The target was a TraR/DksA-family transcriptional regulator from *Shewanella*, and the sequence below may be one domain of it. Proteins of this family include DksA, which binds RNA polymerase directly.

Target sequence: MAINTSAELSDEQLAFLQKLLNDELRKVNGNIDQLEAQTEATSKCSHLDAVDLASQIAAQRAAHSVLESQRQQLSEIERAMARLKVGTYGLCEQTGEPIGFERLAVLPWARHTVT

The site combined two target helices with a loop and the C-terminal tail. One helix offered Glu12, Gln13, Phe16, Leu20, Glu24 and Lys27, and the other offered Phe101, Glu102, Arg103, Ala105 and Val106. Gln94, Leu107, Pro108, Trp109 and the tail residues His112 to Thr115 lay in loops. The surface was therefore greasy in the middle, around Phe16 and Val106, with charged residues of both signs around it.

The binder was a minibinder of 94 residues, numbered along its own chain.

Starting binder sequence: WRDLWDDAYDFIAAKRRFQSLLATRRDADARRRLDEIRDVFSPEEAREIIEVLEEARRGGGRPSPRLRRRARRLLRRFQRATRELGRFLWRERL

This is the structural model for those sequences.
Amino acid sequence: MAINTSAELSDEQLAFLQKLLNDELRKVNGNIDQLEAQTEATSKCSHLDAVDLASQIAAQRAAHSVLESQRQQLSEIERAMARLKVGTYGLCEQTGEPIGFERLAVLPWARHTVT
Amino acid sequence: WRDLWDDAYDFIAAKRRFQSLLATRRDADARRRLDEIRDVFSPEEAREIIEVLEEARRGGGRPSPRLRRRARRLLRRFQRATRELGRFLWRERL
């Protein structure tokens, strides 16, 4: 059960933000699944000369960098969803003050107010 | 110094969100309103933030007061544009 009156979020605003988090969660999980499938398919290719190998290594490094970025984003989304469950969502993790709906509407995983 | 990195990260995320909305909105009024803040989310603004952060890193991770003022002024513009986008998203229930 989420209680969020201290964050200055209405029930309607909270429902809007929860939908945004669910939408982003689906997008990130889909991106991760696609990137993992691409990486596995590429690593099974075996007919490479030196030029093709260098290109493939560069592509795999770029794909792994994107994959790590997506996994970090997934962690931020999951953290925000956990805060929804315990009732602390929308409060700055550093100061305890409300983050603000207008900021959360763009960045629903935000953890801090803007100074 | 960490606050500037966090703000830059937030800007990149907001820019992604803005570009997604611009690509999918069909409503001419909504597009006009999004266009009013387009310049703040431009590739030029993103590059400027990156340049400021790279300059600070080369200086040993502690930016000069001049560099900090420049970065803060730029990020305040982004924060205002982010709030405008948030108000738009709420008004349109998107």
């Amino acid at each position: 059960m989420a209680i969020n009156t201290s964050a200055e979020l209405s029930d309607e605003q909270l429902a809007f933000l929860q939908k945004l988090l669910n939408d982003e969660l689906r997008k990130v999980n889909g991106n991760i699944d696609q990137l993992e499938a691409q990486t596995e398919a590429t690593s099974k290719c075996s007919h490479l000369d030196a030029v093709d190998l260098a290109s493939q290594i560069a592509a795999q490094r770029a794909a792994h960098s994107v994959l790590e970025s997506q996994r970090q984003q997934l962690s931020e989304i999951e953290r925000a969803m956990a805060r929804l469950k315990v009732g602390t969502y929308g409060l700055c993790e550093q100061t305890g003050e409300p983050i603000g709906f207008e900021r959360l509407a763009v960045l629903p995983w935000a953890r801090h107010t803007v100074t | 110094w960490r606050d500037l990195w966090d703000d830059a990260y937030d800007f990149i995320a907001a820019k992604r969100r803005f570009q997604s909305l611009l690509a999918t909105r069909r409503d001419a009024d909504a597009r006009r309103r999004l266009d009013e803040i387009r310049d703040v989310f431009s590739p030029e603004e993103a590059r400027e933030i990156i340049e400021v952060l790279e300059e600070a890193r080369r200086g040993g991770g502690r930016p000069s007061p001049r560099l900090r003022r420049r970065a803060r002024r730029l990020l305040r513009r982004f924060q205002r544009a982010t709030r405008e986008l948030g108000r738009f998203l709420w008004r349109e229930r998107l």

Its first and fourth helices made the interface. In helix 1, Asp10 formed a salt bridge with target Arg103, and Arg17 hydrogen-bonded to the backbone of target Ala105. In helix 4, Thr82, Leu85 and Leu89 lay against target Val106, Arg87 paired with target Glu102, and Trp90 covered target Phe16 and Phe101. Every structure described here, and the direction of every change in binding, came from computation, and no measurement has confirmed them.

The first variant carried alanine in place of Gly86. This helix 4 glycine sat beside target Glu102, Ala105 and Val106, making only slight contact. The predicted call on this mutation was that it strongly reduced binding, and the starting design remained the running best. The model gave no placement of the variant that could be trusted, so the contacts did not explain the loss.

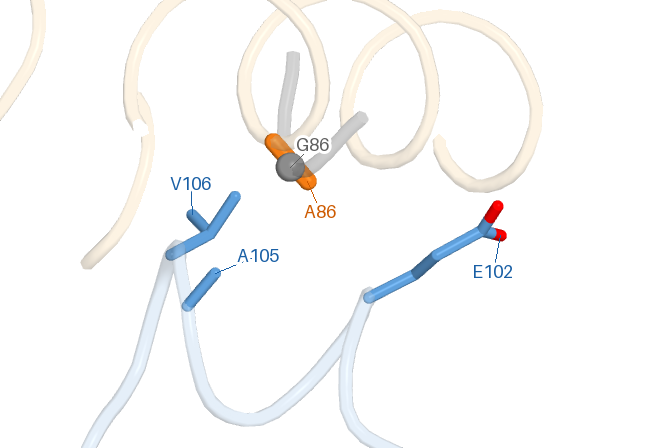
Alanine in place of Gly86 near target Glu102, Ala105 and Val106, with the old side chain in gray, the new one in orange and the target's residues in blue. Dashes in these pictures mark polar contacts in a single prediction; the discussion ignores those that don't recur across predictions.

The next variant paired glutamine in place of Tyr9 with alanine in place of Asp10, both in helix 1. Tyr9 had no steady contact with the target, whereas Asp10 held the salt bridge to target Arg103 and lay against target Leu107. Introduced into this binder, the pair was predicted to impair binding, and it was not kept. No reliable pose emerged. Alanine has no charge to offer Arg103, which may have contributed, but the two mutations were not separated.

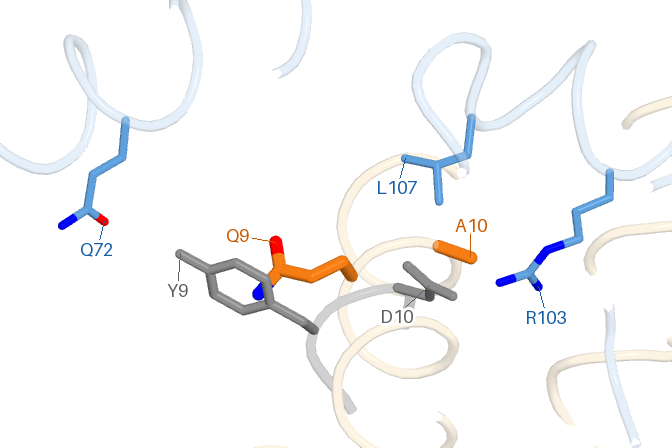
Glutamine in place of Tyr9 and alanine in place of Asp10, with target Gln72, Arg103 and Leu107.

Three mutations followed together: methionine in place of Arg17, tyrosine in place of Gly86 and isoleucine in place of Leu89. Arg17 had lain against target Leu20 and Val106 and bonded to the backbone of Ala105. Gly86 had grazed the target, and Leu89 had rested on Val106. This variant was expected to bind the target far less tightly than the running best, which stayed unchanged. Its position on the target could not be modelled with confidence. Methionine cannot replace arginine's charge or hydrogen bonds, a possible factor among three.

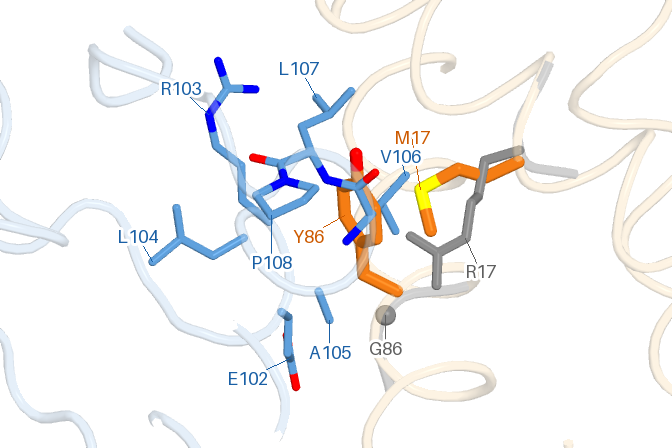
Methionine in place of Arg17 and tyrosine in place of Gly86, laid onto the earlier design's pose, with target Glu102, Arg103, Ala105 and Val106 among the residues drawn.

Another triple variant had serine in place of Trp1, tyrosine in place of Arg2 and glutamate in place of Phe78. The first two positions were in the N-terminal loop and the third was in helix 4; none of the old residues had a steady target contact. Against the target, the combination was modelled as favorable, and it became the running best. Tyr2 now lightly touched target Gln94, while Ser1 and Glu78 still met nothing. That small contact may have helped, but it hardly accounts for the gain, and no single mutation can be credited.

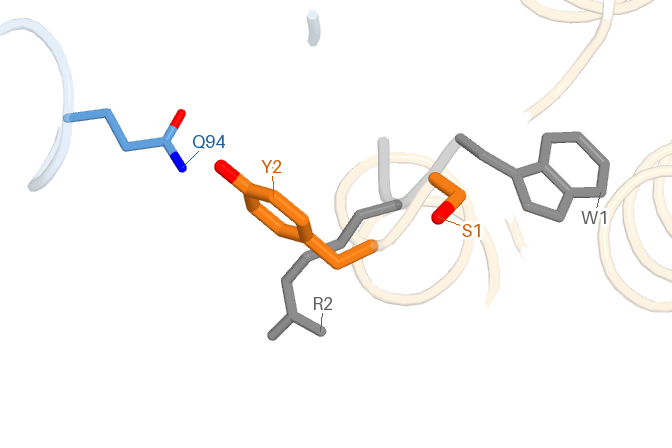
Serine in place of Trp1 and tyrosine in place of Arg2, with target Gln94.

Valine in place of Arg25 was examined next. This residue sat in a loop away from the interface and made no steady contact with the target. The predicted call was that the mutation enhanced binding, so valine was carried forward. Val25 did not reach the target either. Any benefit was therefore presumably indirect, and the contacts gave no reason for it.

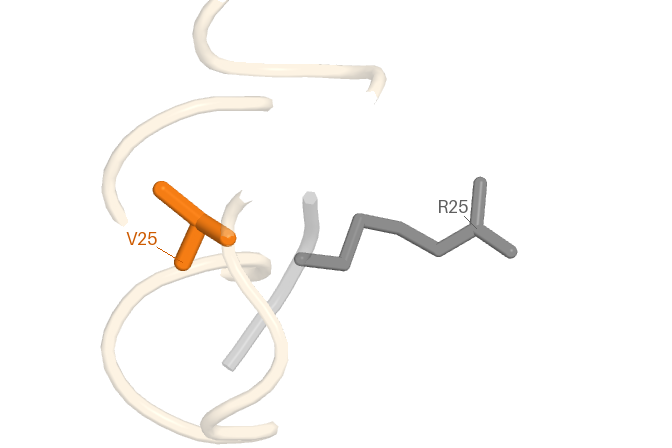
Valine in place of Arg25, with no target residue close enough to be drawn.

The following variant changed helix 4 at three places, with lysine in place of Arg76, tyrosine in place of Arg87 and phenylalanine in place of Trp90. Arg76 had brushed target Thr115. Arg87 had held its salt bridge to target Glu102, and Trp90 had covered Glu12, Gln13, Phe16 and Phe101. Introduced into this binder, the three were predicted to impair binding severely, and they were dropped. No dependable pose was found. Tyrosine has no positive charge for Glu102 and phenylalanine is smaller than tryptophan, so either change could have contributed.

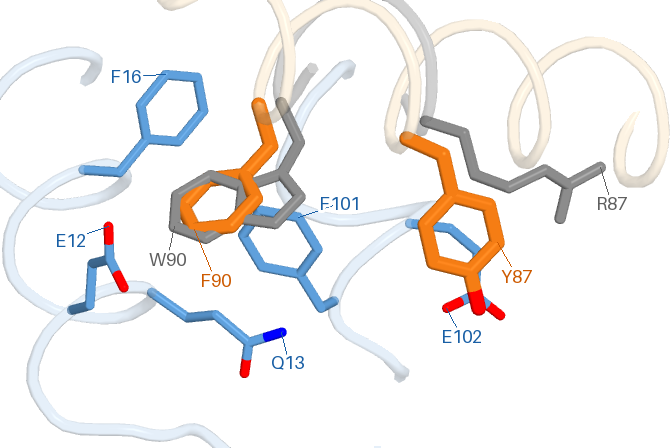
Tyrosine in place of Arg87 and phenylalanine in place of Trp90, with target Glu12, Gln13, Phe16, Phe101 and Glu102.

Asparagine in place of Asp6, glycine in place of Arg17 and glutamine in place of Arg72 were then combined. Asp6 had skimmed target His112 and Arg72 had skimmed Thr115. Arg17, in the running best, hydrogen-bonded to the backbone of target Val106. This variant was expected to bind far less tightly than the running best, which was retained. None of the three new residues kept a steady target contact. Glycine has no side chain with which to replace arginine's hydrogen bond, probably a part of the loss.

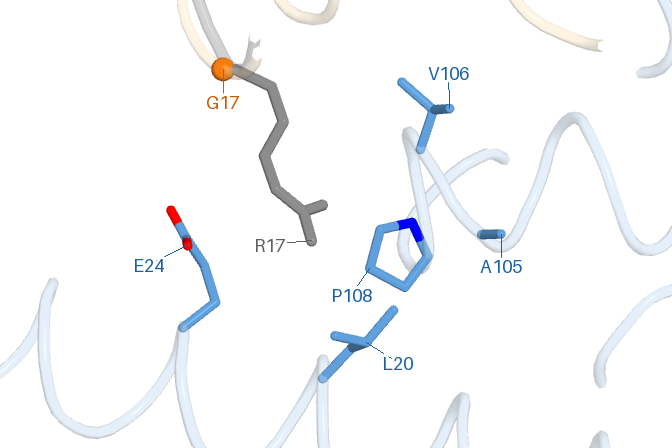
Glycine in place of Arg17, with target Leu20, Glu24, Ala105, Val106 and Pro108.

Serine in place of Thr82 was a single mutation in the middle of helix 4, where threonine lay against target Val106. Against the target, it was modelled as unfavorable, and threonine stayed. Ser82 made only slight contact with Glu102 and Val106. Serine lacks threonine's methyl group, so the likely reason was a weaker greasy contact with the valine.

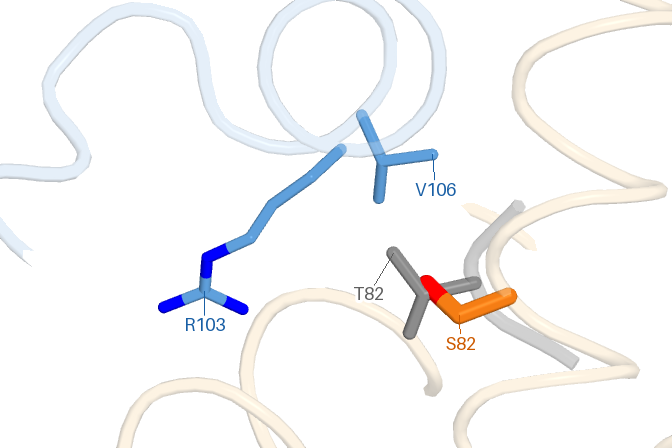
Serine in place of Thr82, with target Arg103 and Val106.

The next variant joined asparagine in place of Arg17, tyrosine in place of Trp90 and asparagine in place of Arg93. Arg17 bonded to the backbone of target Val106, Trp90 spanned Glu12, Gln13, Phe16 and Phe101, and Arg93 paired with Glu12 while lying on Phe16. The predicted call was a strong reduction in binding, and the running best stood. No trustworthy pose came out of the model. The variant gave up two positive charges and a large aromatic surface, which plausibly explains the loss without showing which mattered most.

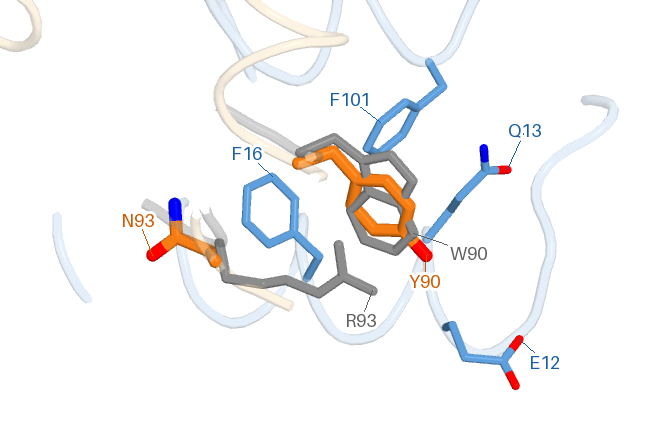
Tyrosine in place of Trp90 and asparagine in place of Arg93, with target Glu12, Gln13, Phe16 and Phe101.

Threonine in place of Asp10, threonine in place of Arg76 and methionine in place of Leu89 came next. Asp10 held its salt bridge to target Arg103 and rested on Leu107, Arg76 barely reached Thr115, and Leu89 lay on Val106. Introduced into this binder, the set was predicted to impair binding, and it was set aside. Thr10 still hydrogen-bonded to Arg103, and Met89 reached Phe16, Leu20 and Ala105. Binder Asp6 and Asp7 also gained polar contacts, but Arg87 no longer lay against Glu102. Threonine's lack of charge beside Arg103 may have outweighed the gains.

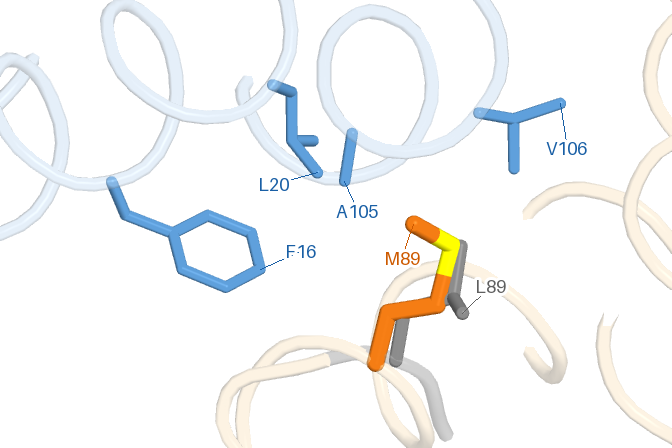
Methionine in place of Leu89, with target Phe16, Leu20, Ala105 and Val106.

One variant restored three original residues: tryptophan in place of Ser1, arginine in place of Tyr2 and phenylalanine in place of Glu78. Only Tyr2 had touched the target, lightly, at Gln94 and Thr115. This variant was expected to bind less tightly than the running best, so the three earlier replacements were kept. None of the restored residues made a steady target contact. The result agreed with the earlier gain from the same three positions, though it still did not separate them. Putting arginine near target Arg103 may have been unhelpful, since like charges repel.

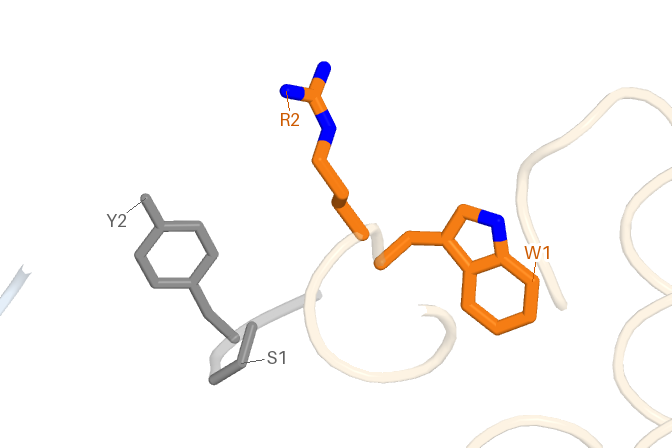
Tryptophan in place of Ser1 and arginine in place of Tyr2, with the old binder laid onto the new pose and no target residue close enough to be drawn.

Alanine in place of Gly86 was then examined again, now in the running best. The glycine still only grazed target Glu102, Ala105 and Val106. Against the target, the mutation was modelled as strongly unfavorable, and glycine stayed. Ala86 did lie against Glu102, and Asp10 and Arg17 gained packing elsewhere. However, Gln79 lost its contact with target Val114 and Arg87 lost its packing on Glu102. Those losses may have mattered more than the added methyl group.

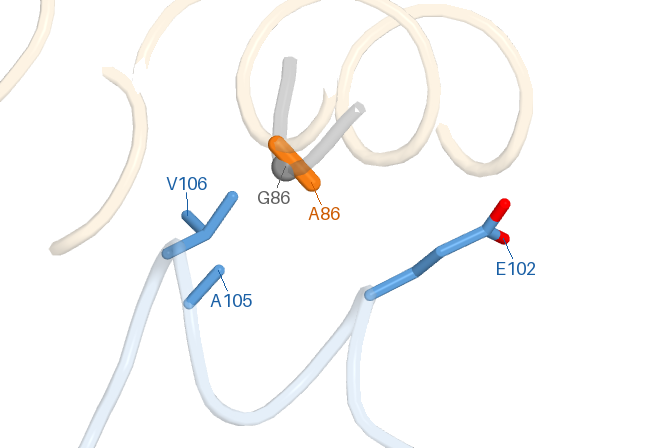
Alanine in place of Gly86 in the running best, with target Glu102, Ala105 and Val106.

Alanine in place of Tyr2, tyrosine in place of Asp10 and methionine in place of Arg76 were taken together. Tyr2 lightly met target Gln94 and Thr115, Asp10 held Arg103 and Leu107, and Arg76 brushed Thr115. The predicted call was reduced binding, and none of the three was kept. Tyr10 covered Arg103, Val106 and Leu107, but Ala2 and Met76 had no steady contact. Thr82 and Arg83 also lost their packing on the target. Tyrosine added surface but not the negative charge that had paired with Arg103, one likely reason among several.

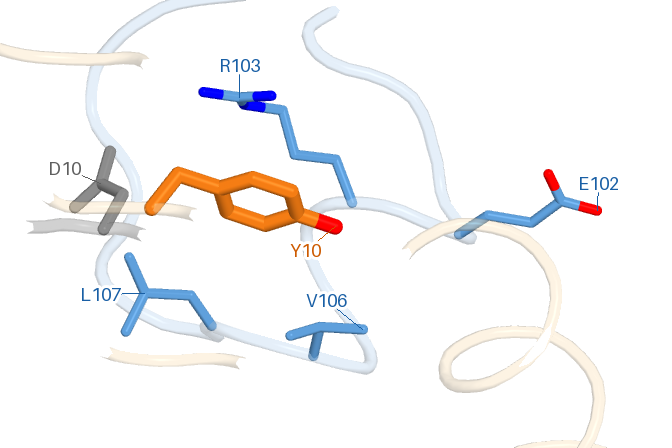
Tyrosine in place of Asp10, with target Glu102, Arg103, Val106 and Leu107.

Larger side chains featured in the next variant: valine in place of Ala13 and phenylalanine in place of Leu85, along with phenylalanine in place of Arg93. Ala13 had slight contact with target Leu107 and Trp109, Leu85 lay on Val106, and Arg93 paired with Glu12 and rested on Phe16. Introduced into this binder, the trio was predicted to impair binding severely, and the running best was unchanged. The model could not place it reliably. The extra bulk may have been hard to fit, but the contacts could not confirm this.

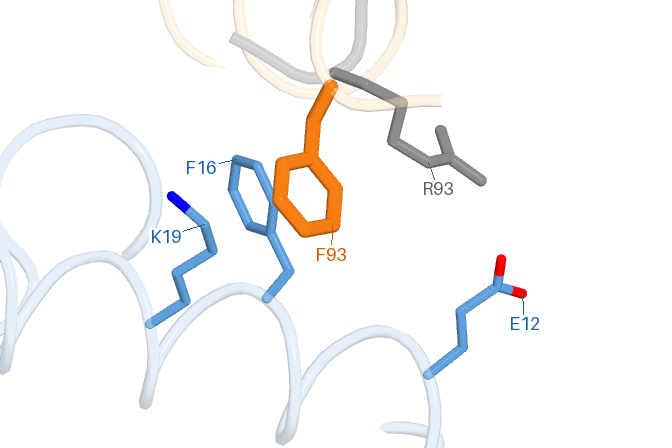
Phenylalanine in place of Arg93, with target Glu12, Phe16 and Lys19.

Valine in place of Ile49, tryptophan in place of Glu78 and serine in place of Thr82 followed. Ile49, in helix 3, and Glu78 had no steady target contact, while Thr82 lay on target Val106. This variant was expected to bind far less tightly than the running best, and it was rejected. Trp78 only skimmed Arg103, and Ser82 again held Val106 weakly. Serine alone had already been predicted to weaken binding, so it probably contributed here, while the shares of the other two remained unknown.

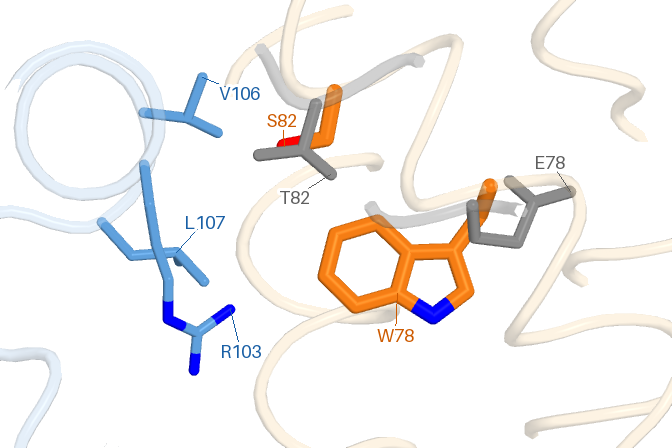
Tryptophan in place of Glu78 and serine in place of Thr82, with target Arg103, Val106 and Leu107.

The last variant placed leucine in place of Ala8 and alanine in place of Gly86. Ala8, in helix 1, did not touch the target, and Gly86 made its usual faint contact with Glu102, Ala105 and Val106. Against the target, the pair was modelled as favorable, and it became the running best. Leu8 made no target contact, while Ala86 lay against Glu102. Tyr2 gained a hydrogen bond to Arg103 and packing on Thr115, and Asp7 bonded to the backbone of Thr115, although Arg87 lost its packing on Glu102. Because alanine at position 86 had fared badly alone in this same background, the improvement depended on adding Leu8, perhaps through an indirect effect of its larger greasy side chain.

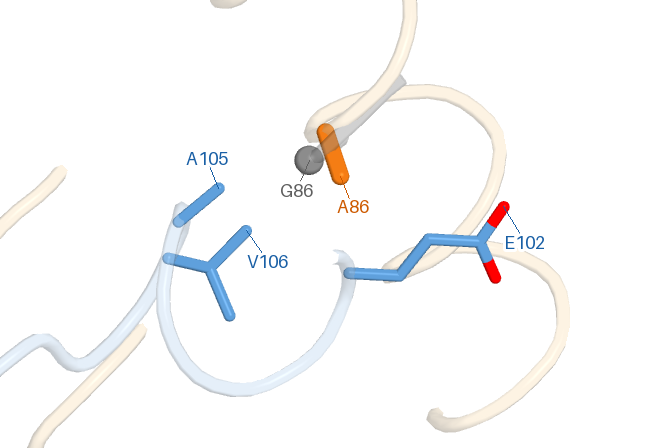
Alanine in place of Gly86 in the variant that also carried leucine in place of Ala8, with target Glu102, Ala105 and Val106.

This last variant was the overall best, and it was predicted to bind far better than the starting design. It carried Ser1, Tyr2, Leu8, Val25, Glu78 and Ala86.

Final binder sequence: SYDLWDDLYDFIAAKRRFQSLLATVRDADARRRLDEIRDVFSPEEAREIIEVLEEARRGGGRPSPRLRRRARRLLRREQRATRELARFLWRERL

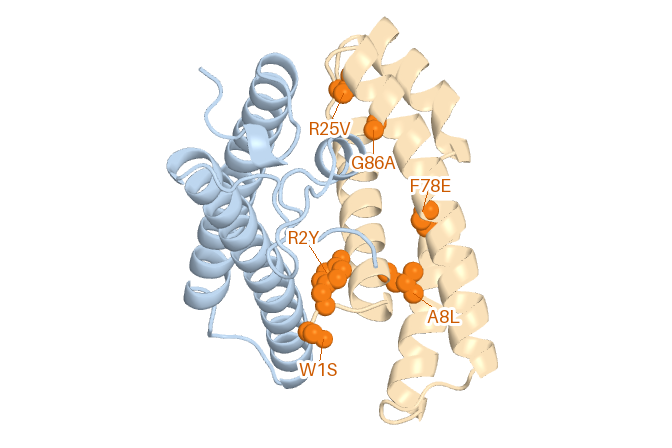
The whole final complex, with the target in pale blue, the binder in pale orange and the side chains that differ from the start as orange spheres.

For this target, the predictions favored a binder that covered the greasy center and matched the charges around it. Position 10 favored aspartate, facing target Arg103; alanine, threonine and tyrosine all came in weaker variants, though always with other mutations. Position 17 favored arginine, which in the final model paired with Glu24 and bonded to the backbone of Ala105 and Val106. Methionine, glycine and asparagine there all belonged to much weaker combinations. Arg87 suited Glu102, and its one replacement, tyrosine, also came in a poor combination.

Against the greasy surface, position 82 favored threonine over serine, the clearest single comparison. Position 90 favored tryptophan over Phe16 and Phe101, while leucine at 85 and 89 suited Val106; their replacements were tested only in groups. Tyrosine at position 2 was favored near Arg103 and the tail, with the same caution. The predictions advised against removing charges that pair with the target, trimming the large aromatic, or judging position 86 by itself: alanine there was favored only alongside Leu8.